# A nanobody against a Paenibacillus NIPSNAP protein

The target is a NIPSNAP family protein from the bacterium Paenibacillus. Its binding site is mostly helical, with many charged side chains surrounding a few nonpolar ones.

Target sequence, possibly a single domain of the protein: MLYEMRVYDVCPGKMEAIIERFDKHVVALFEKHGMLIKHFWVDADDANNRLYYVVEHPDMESRNVNYERFRSDPEWIEVKRLSELNGPLTQKQESFFMHNASFFKKTKPTYRMERIK

Starting nanobody: QVQLQESGGGLVQPGGSLRLSCAASGFTIPDVVMSWVRQAPGEGREWVSYIIAKDGSTYYARSVKGRFTIARDNVKNTLYLLMDSLKSDDTAVYYCARAAYDYVTEEYILHWGQGTQVTVSS

The predicted pose of the binder on its target:
Amino acid sequence: MLYEMRVYDVCPGKMEAIIERFDKHVVALFEKHGMLIKHFWVDADDANNRLYYVVEHPDMESRNVNYERFRSDPEWIEVKRLSELNGPLTQKQESFFMHNASFFKKTKPTYRMERIK
Amino acid sequence: QVQLQESGGGLVQPGGSLRLSCAASGFTIPDVVMSWVRQAPGEGREWVSYIIAKDGSTYYARSVKGRFTIARDNVKNTLYLLMDSLKSDDTAVYYCARAAYDYVTEEYILHWGQGTQVTVSS
Repeated sequence: MLYEMRVYDVCPGKMEAIIERFDKHVVALFEKHGMLIKHFWVDADDANNRLYYVVEHPDMESRNVNYERFRSDPEWIEVKRLSELNGPLTQKQESFFMHNASFFKKTKPTYRMERIK
Repeated sequence: QVQLQESGGGLVQPGGSLRLSCAASGFTIPDVVMSWVRQAPGEGREWVSYIIAKDGSTYYARSVKGRFTIARDNVKNTLYLLMDSLKSDDTAVYYCARAAYDYVTEEYILHWGQGTQVTVSS
């Protein structure tokens, strides 16, 4: 599995608009194209105008194919156009690609249920 | 200059079939996504189907899957929508649309046709 952390610097006054775009459209459009958003956060300091989300991909080749299919999806093209009639919603978008760290396991060892006579 | 012209609409009874055509001019290269969109009176636009000409991948709205088929004839430069088992809910104006990448602006842009009316009524 490949994970992509995306970080958006949001234009002043556009946070509600971009959250609405994700909620109403982008999450579903990503899933349509095989890209699963695992986590989504808004910066705890409202003044930073920043959001973060993590996408799960099978691998880098799949990510590149799927993202291009999303970008060329006419439904997305129209959603983006309509949401940005009064200017872009983001100033900057960054991506960081990551794998699970092997040391970080979900569970500490626990007692098994032992058969009681 | 890119132009799209739909035809083949009309009045049909429930259970009937139609074939819509979209004649394209001003482009012949398959690096575009072609789509069908419909709009019923008083409703928003619904993306019915699209096809990526480069690899032939197709997508269908759940409401039409199994009943409608999108196809392209590269010789005639024409997009088709084959509509079977038509229902009154399919009544709408159907538009052809082209999504193409603009290398100068690095954005995808939509071009729209004028639409053709489909009416399903008994």

Residues are numbered sequentially along each chain, without an antibody scheme, and belong to the binder unless marked as the target's. At the start, Val33, Trp47, Tyr50 and Leu110 gather around target Pro74. Tyr108, in the third binding loop (CDR3), lies against target Glu68, Arg71, Ser72 and Ile77, while Asp55 pairs with target Arg69.

All structures and binding outcomes here are computational predictions, and none has been measured. Each step mutates the best design so far, called the parent, and is judged against it.

## The rim near target Arg69 and Arg71

Step 1 makes Ile52→Asn in CDR2 and Ile109→Thr in CDR3. Ile52 only grazes target Arg69, and Ile109 has no consistent partner. The pair is computed to be favorable and is carried forward. Asn52 now rests against target Arg69, and Thr109 brushes target Ile77. A polar amide may suit an arginine neighbor better than a hydrocarbon does, though either mutation could supply the gain.

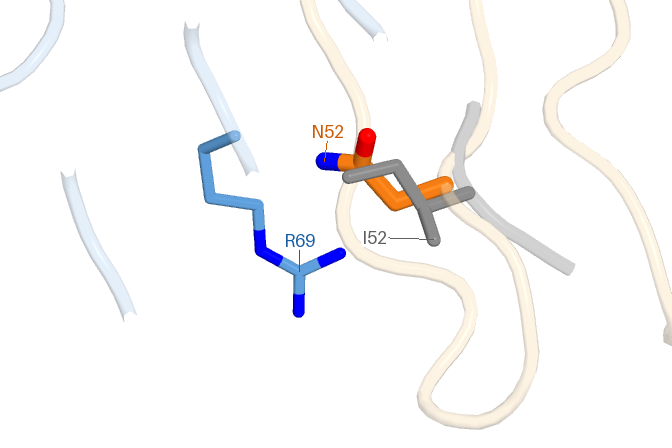
Ile52→Asn beside target Arg69, with the old side chain gray, the new one orange and the target residue blue. The close-ups each come from a single predicted structure, whose polar contacts are dashed; the text follows the consensus of the predictions, so the two can differ.

Step 2 combines Glu106→Gln and Glu107→Asp. Glu106 makes a backbone hydrogen bond with target Arg71, and Glu107 forms a salt bridge with target Lys80. The computed effect is neutral, so the parent stays. Gln106 keeps the hydrogen bond, and Asp107 bridges to both target Arg71 and Lys80. The added ion pair may be worth little because water competes for exposed charges.

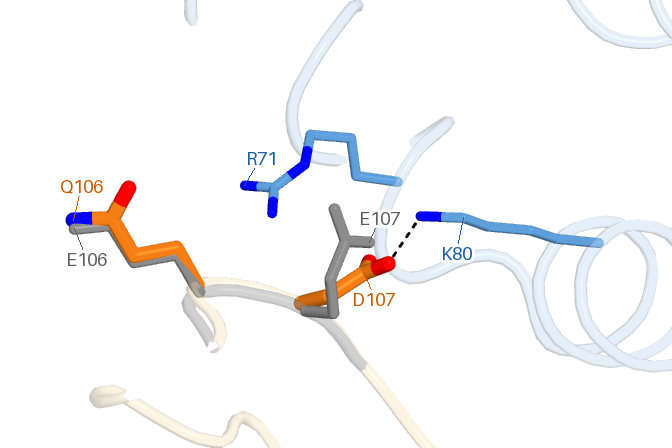
Glu106→Gln and Glu107→Asp with target Arg71 and Lys80.

## The surface around target Pro74 and Ile77

Step 3 introduces Val33→Tyr and Ser35→Val in CDR1, where both original residues lie against target Pro74. This is computed to be strongly unfavorable, and the variant cannot be reliably placed on the target. Both side chains grow, so crowding around the proline ring is a plausible cause.

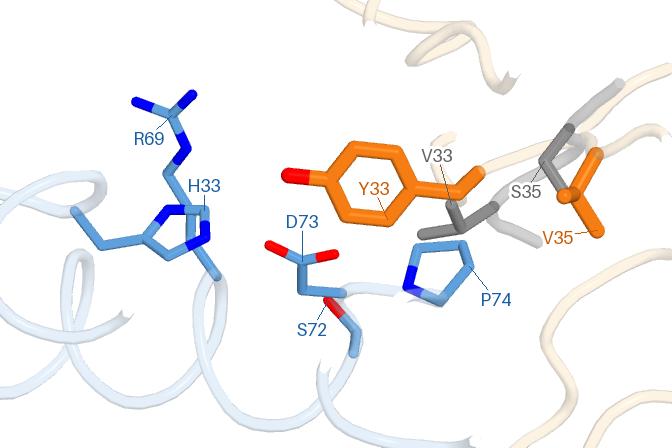
Val33→Tyr and Ser35→Val among target His33, Arg69, Ser72, Asp73 and Pro74.

Step 4 brings Asp55→Tyr, Tyr59→Asn and Tyr108→Val. Asp55 pairs with target Arg69, Tyr59 leans on target Lys32, and Tyr108 hydrogen-bonds to target Glu68 while covering target Arg71, Ser72 and Ile77. The prediction is highly unfavorable, with no dependable binding geometry. A charge and two aromatic contacts are replaced together, so the blame cannot be divided.

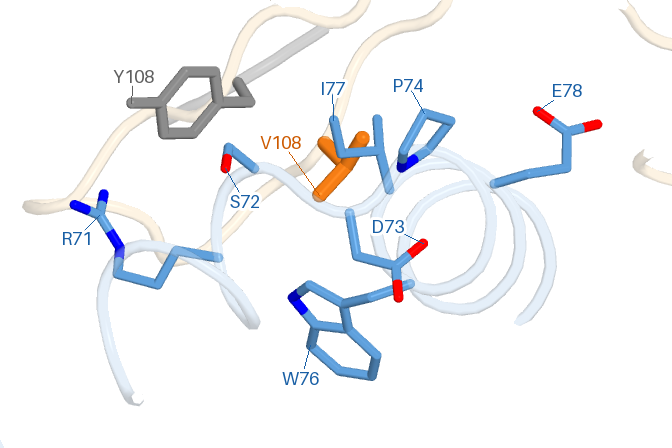
Tyr108→Val laid onto the parent's pose, near target Arg71, Ser72, Pro74 and Ile77.

Step 5 tries Val33→Thr, Asn52→Ser and Thr109→Ile. Val33 sits on target Pro74 and Asn52 on target Arg69, while Thr109 skims target Ile77. The set is computed to be unfavorable. Thr33 keeps the proline contact and hydrogen-bonds to target Ser72, but Ser52 hardly reaches target Arg69. Among other shifts, Trp47 leaves target Pro74 and gains a hydrogen bond to target Glu75. The new polar contacts may not repay the lost packing.

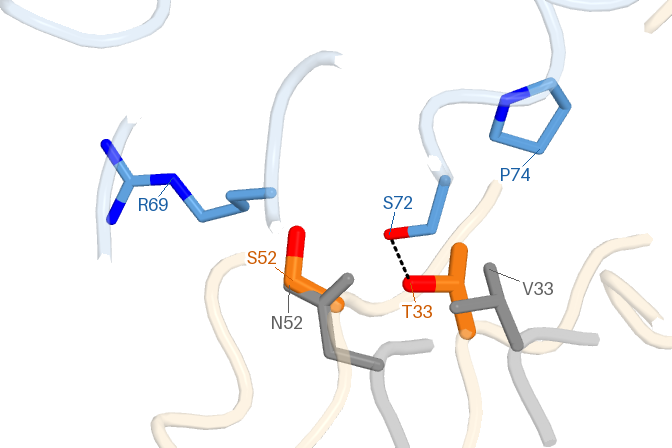
Val33→Thr and Asn52→Ser with target Arg69, Ser72 and Pro74.

In step 6, Ser35→Trp replaces a small residue touching target Pro74, and Tyr108→Ser replaces the ring stretching between target Glu68 and Ile77. The computed result is very unfavorable, leaving the complex uncertain. Tryptophan may be too large for its space, and serine too small to cover the tyrosine's patch.

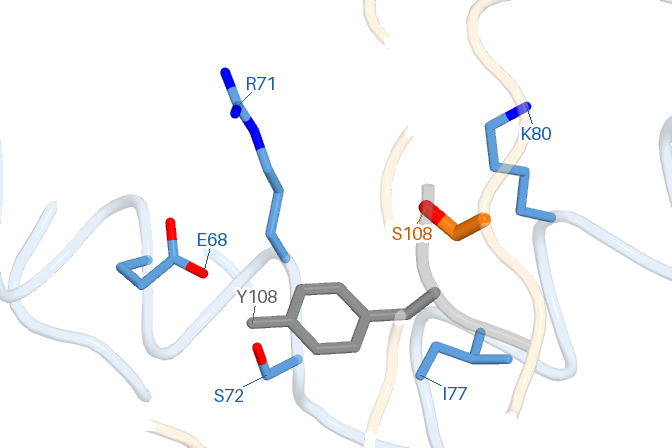
Tyr108→Ser with target Glu68, Arg71, Ser72, Ile77 and Lys80.

Step 7 makes Val33→Glu, Glu106→Tyr and Tyr108→Leu. The old residues respectively touch target Pro74, make a backbone hydrogen bond with target Arg71, and hydrogen-bond to target Glu68. Together the mutations are computed to be strongly unfavorable, and no trustworthy arrangement emerges. Burying a carboxylate against proline is probably costly, and leucine has no hydroxyl to offer the target's glutamate.

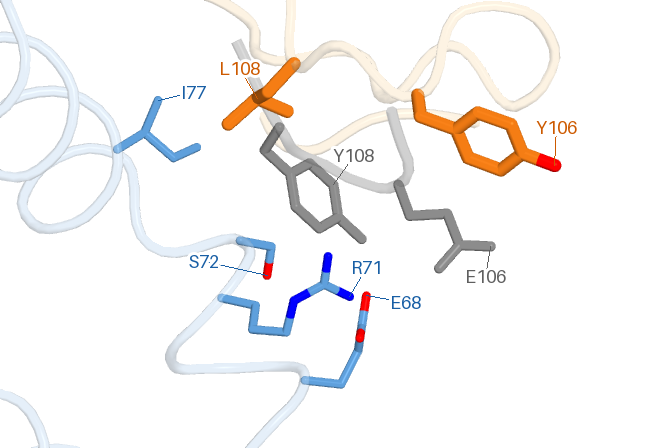
Tyr108→Leu and Glu106→Tyr laid onto the parent's pose, with target Glu68, Arg71, Ser72 and Ile77.

## CDR3 and its neighbors

Step 8, still built on the design from step 1, makes Val104→Thr and Glu106→Leu. Val104 has no regular target contact, and Glu106 has its backbone hydrogen bond with target Arg71. Computed to be favorable, this variant becomes the parent. Thr104 still lacks a partner and Leu106 keeps the same bond, so the contacts do not explain the gain. They do show that this bond needs no acidic side chain at position 106.

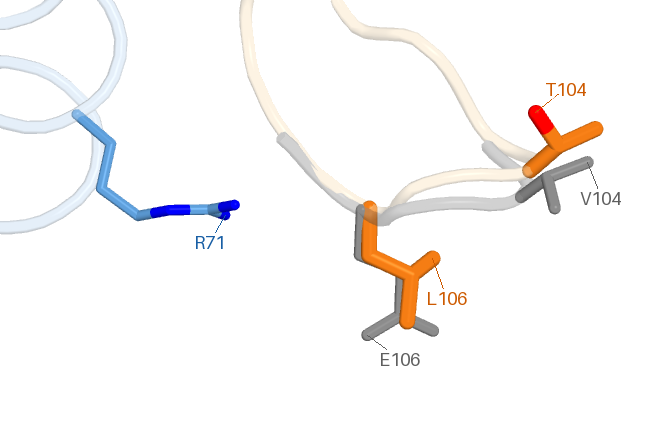
Glu106→Leu and Val104→Thr with target Arg71.

Step 9 pairs Ala99→Gly with Tyr108→Phe. Ala99 lightly touches target Ser72 and Ile77, which Tyr108 also contacts while bonding to target Glu68. The pair is computed to be highly unfavorable, and its placement is unresolved. Phenylalanine keeps the ring but lacks the hydroxyl, which suggests that the hydrogen bond matters. However, glycine could also loosen the base of CDR3.

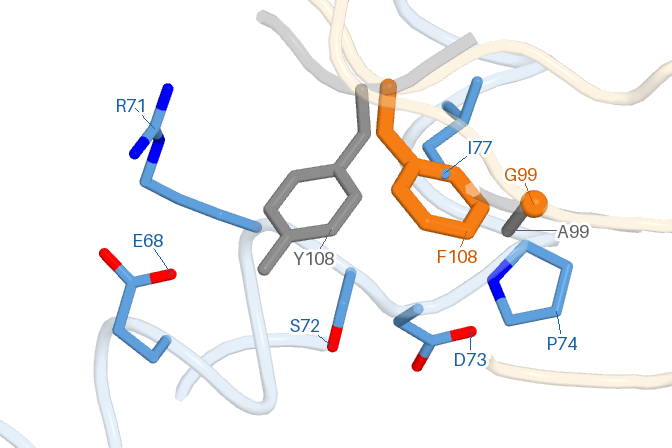
Tyr108→Phe and Ala99→Gly laid onto the parent's pose, near target Glu68, Arg71, Ser72 and Ile77.

Step 10 introduces Tyr50→Ala and Leu110→Phe. Tyr50 hydrogen-bonds to target Lys32 and Asp73 and meets target Pro74, while Leu110 lies against target Pro74, Ile77 and Glu78. The outcome is computed to be very unfavorable, without a credible model of the complex. Alanine probably leaves a gap beside the proline, and a rigid phenyl ring may not fit where leucine does.

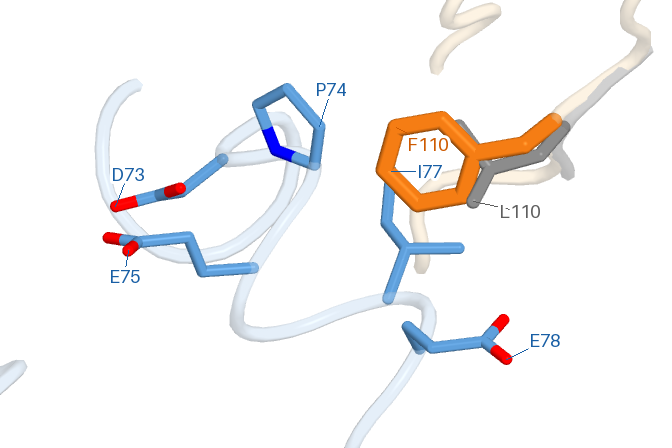
Leu110→Phe laid onto the parent's pose, with target Asp73, Pro74, Glu75, Ile77 and Glu78.

Step 11 combines Thr28→Glu, Val33→Ala and Tyr101→Phe. Thr28 has no lasting contact, Val33 meets target Pro74, and Tyr101 grazes target Arg71. The prediction is strongly unfavorable, and the binder has no well-defined position. The added charge, the reduced packing or a changed loop shape could each contribute, and the contacts cannot distinguish among them.

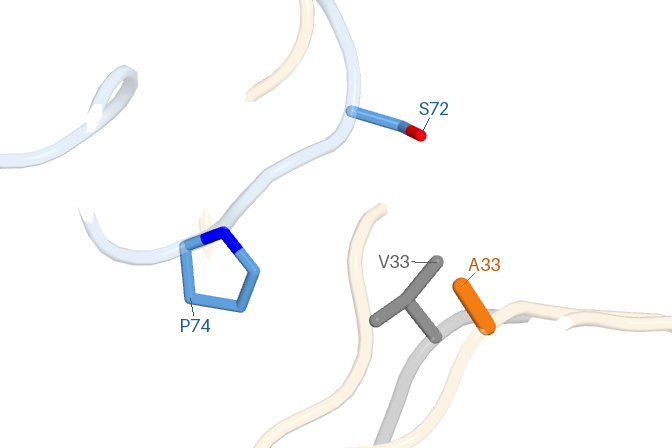
Val33→Ala with target Ser72 and Pro74.

Step 12 makes Asn52→Ser and Leu106→Lys. Asn52 rests on target Arg69, and Leu106 holds the backbone hydrogen bond with target Arg71. This variant is computed to be unfavorable. Lys106 retains the bond and Tyr59 gains one to target Arg69, but Ser52 only brushes that arginine, and Glu107 loses its salt bridge to target Lys80. As in step 5, serine may be too short. Lysine also brings positive charge near the target's basic residues, which could add to the cost.

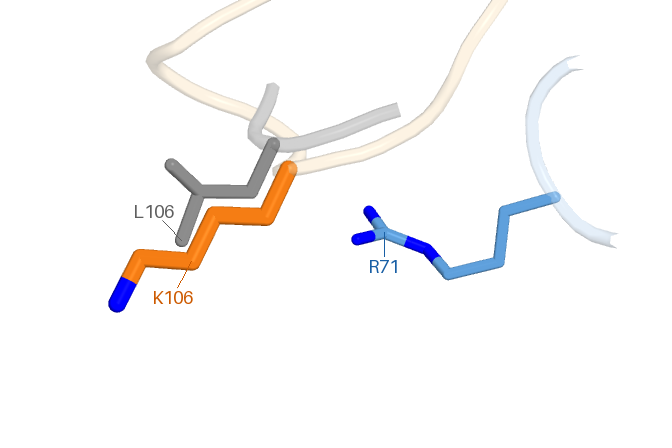
Leu106→Lys beside target Arg71.

## CDR1 and CDR3 around target Ser72 and Pro74

Step 13 tries Val33→Thr and Thr109→Leu, changing a contact with target Pro74 and a glancing one with target Ile77. The computed effect is highly unfavorable. Both new residues touch what their predecessors did, so the contacts offer no explanation. One possibility is that threonine, although shaped like valine, puts a hydroxyl where a nonpolar group is preferred.

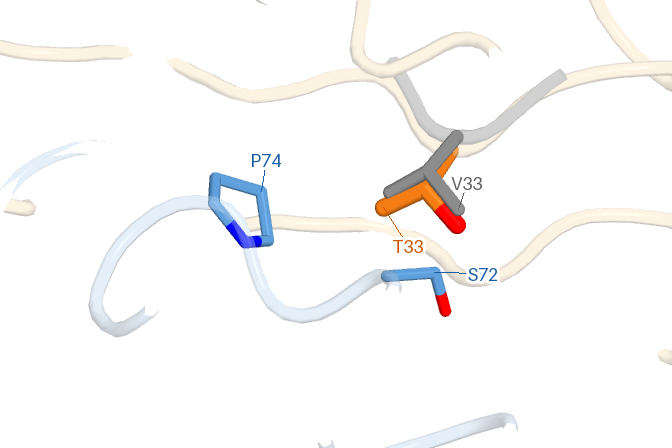
Val33→Thr with target Ser72 and Pro74.

Step 14 makes Tyr101→Asp and Tyr108→Asn. Tyr101 just reaches target Arg71, whereas Tyr108 bonds to target Glu68 and spreads over target Arg71, Ser72 and Ile77. This is computed to be strongly unfavorable, with no reliable structure to inspect. Asparagine can donate hydrogen bonds, but it probably lacks the reach and flat surface that tyrosine supplies here.

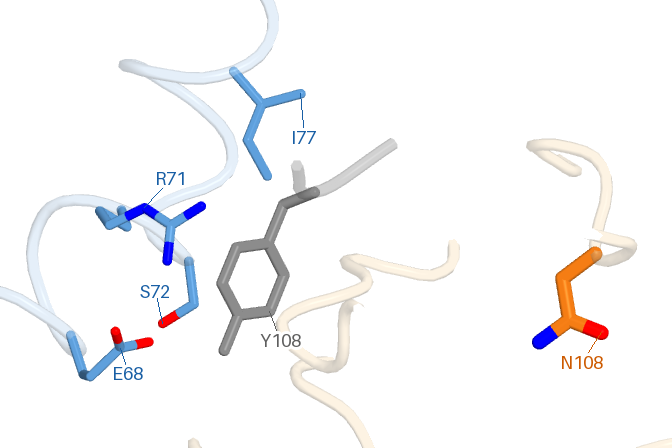
Tyr108→Asn laid onto the parent's pose, with target Glu68, Arg71, Ser72 and Ile77.

Step 15 brings Ala53→Glu, Glu107→Tyr and Tyr108→Thr. Ala53 has no persistent partner, Glu107 pairs with target Lys80, and Tyr108 occupies its patch beside target Glu68. The combination is computed to be very unfavorable, and how it would sit on the target is unclear. Removing an ion pair and the neighboring ring together probably deprives CDR3 of much of its hold.

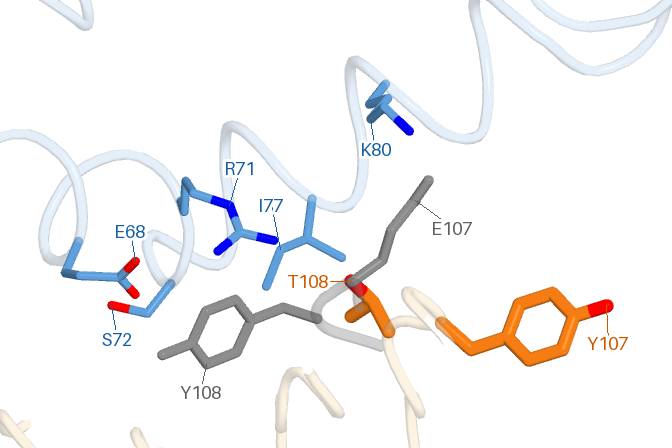
Tyr108→Thr and Glu107→Tyr laid onto the parent's pose, with target Glu68, Arg71, Ser72, Ile77 and Lys80.

In step 16 the mutations are Val33→Ile and Ala100→Gly. Val33 lies on target Pro74, and Ala100 makes no sustained contact. The predicted result is strongly unfavorable. Ile33 touches target Ser72 as well as the proline, but Tyr50 loses both its hydrogen bond and its packing with target Lys32. The extra carbon may shift a tight fit, or glycine may make CDR3 too flexible.

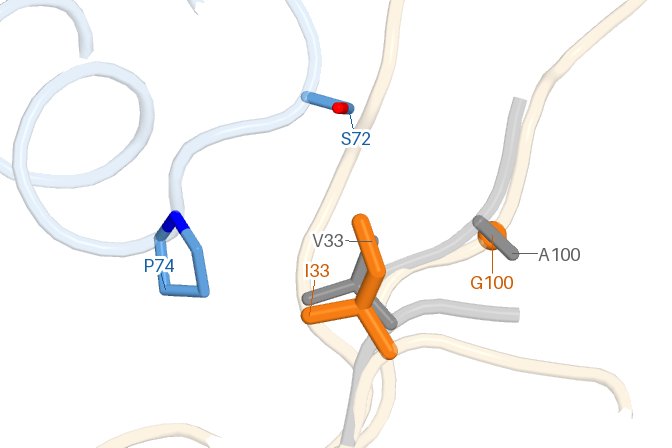
Val33→Ile and Ala100→Gly with target Ser72 and Pro74.

Step 17 applies Ile29→Ser, Val33→Ala and Met34→Ile to the parent from step 8. Of the old residues, only Val33 consistently contacts the target, at Pro74. The trio is computed to be favorable and is kept. Ala33 still meets the proline, and Ile34 touches it lightly. Tyr50 gives up its hydrogen bonds to target Lys32 and Asp73 but gains packing against target His33, while Trp112 settles against target Glu78.

A smaller residue at position 33 may let the surrounding surfaces fit more closely. Yet Val33→Ala is also part of the unfavorable step 11, so its companions matter and alanine alone cannot take the credit.

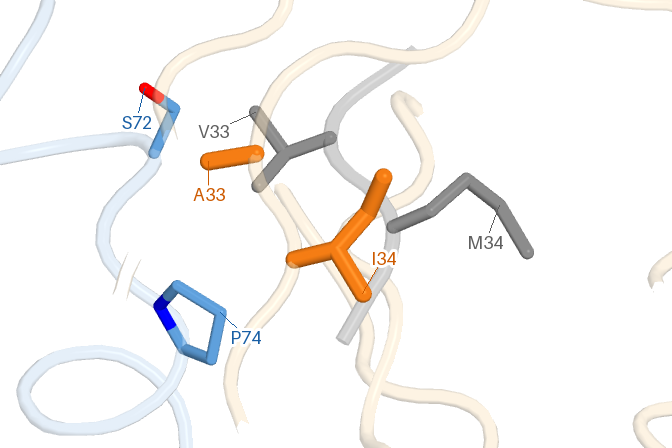
Val33→Ala and Met34→Ile with target Ser72 and Pro74.

Step 18 makes Ala33→Gln and Leu110→Met. Both old residues contact target Pro74, and Leu110 also meets target Ile77. The pair is computed to be highly unfavorable, and no convincing complex results. Glutamine may be too long and polar for this space, while flexible methionine may fit less snugly than leucine.

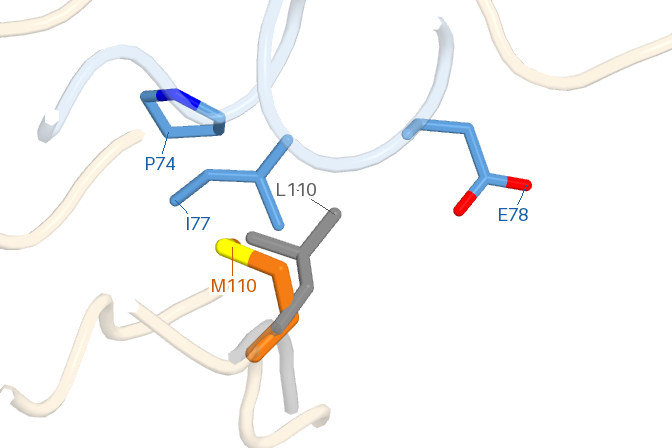
Leu110→Met with target Pro74, Ile77 and Glu78.

## The whole interface

The best design comes from step 17 and is computed to be far more favorable than the start. It carries Ile29→Ser, Val33→Ala, Met34→Ile, Ile52→Asn, Val104→Thr, Glu106→Leu and Ile109→Thr.

Its sequence is: QVQLQESGGGLVQPGGSLRLSCAASGFTSPDVAISWVRQAPGEGREWVSYINAKDGSTYYARSVKGRFTIARDNVKNTLYLLMDSLKSDDTAVYYCARAAYDYTTLEYTLHWGQGTQVTVSS

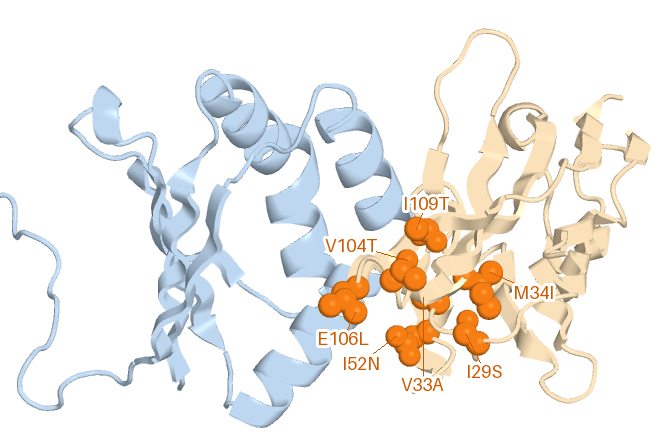
The final complex, with the target pale blue, the binder pale orange and side chains that differ from the start as orange spheres.

Because every step changes several residues, the preferences of single positions remain inferences. The predictions favor a close, largely nonpolar fit around target Pro74, with small Ala33 and Ser35 set among aromatic Trp47 and Tyr50 and aliphatic Leu110. They also favor tyrosine at 108, whose ring covers target Arg71, Ser72 and Ile77 while its hydroxyl can reach target Glu68. Every variant that replaces it is computed to be strongly unfavorable.

At the rim, the favored design matches charges: Asp55 with target Arg69, Glu107 with target Lys80, and Arg45 with target Glu78, although Arg45 also lies near the like charge of target Arg81. Ser57 hydrogen-bonds to target Arg69, and Tyr59 and Trp112 lay their rings against target Lys32 and Glu78, respectively.

The predictions argue against bulky or polar residues at 33, larger ones at 35, serine at 52, lysine at 106 and glycine at the base of CDR3. They favor keeping the aromatic contacts and the snug fit around the proline over adding hydrogen bonds or salt bridges for their own sake.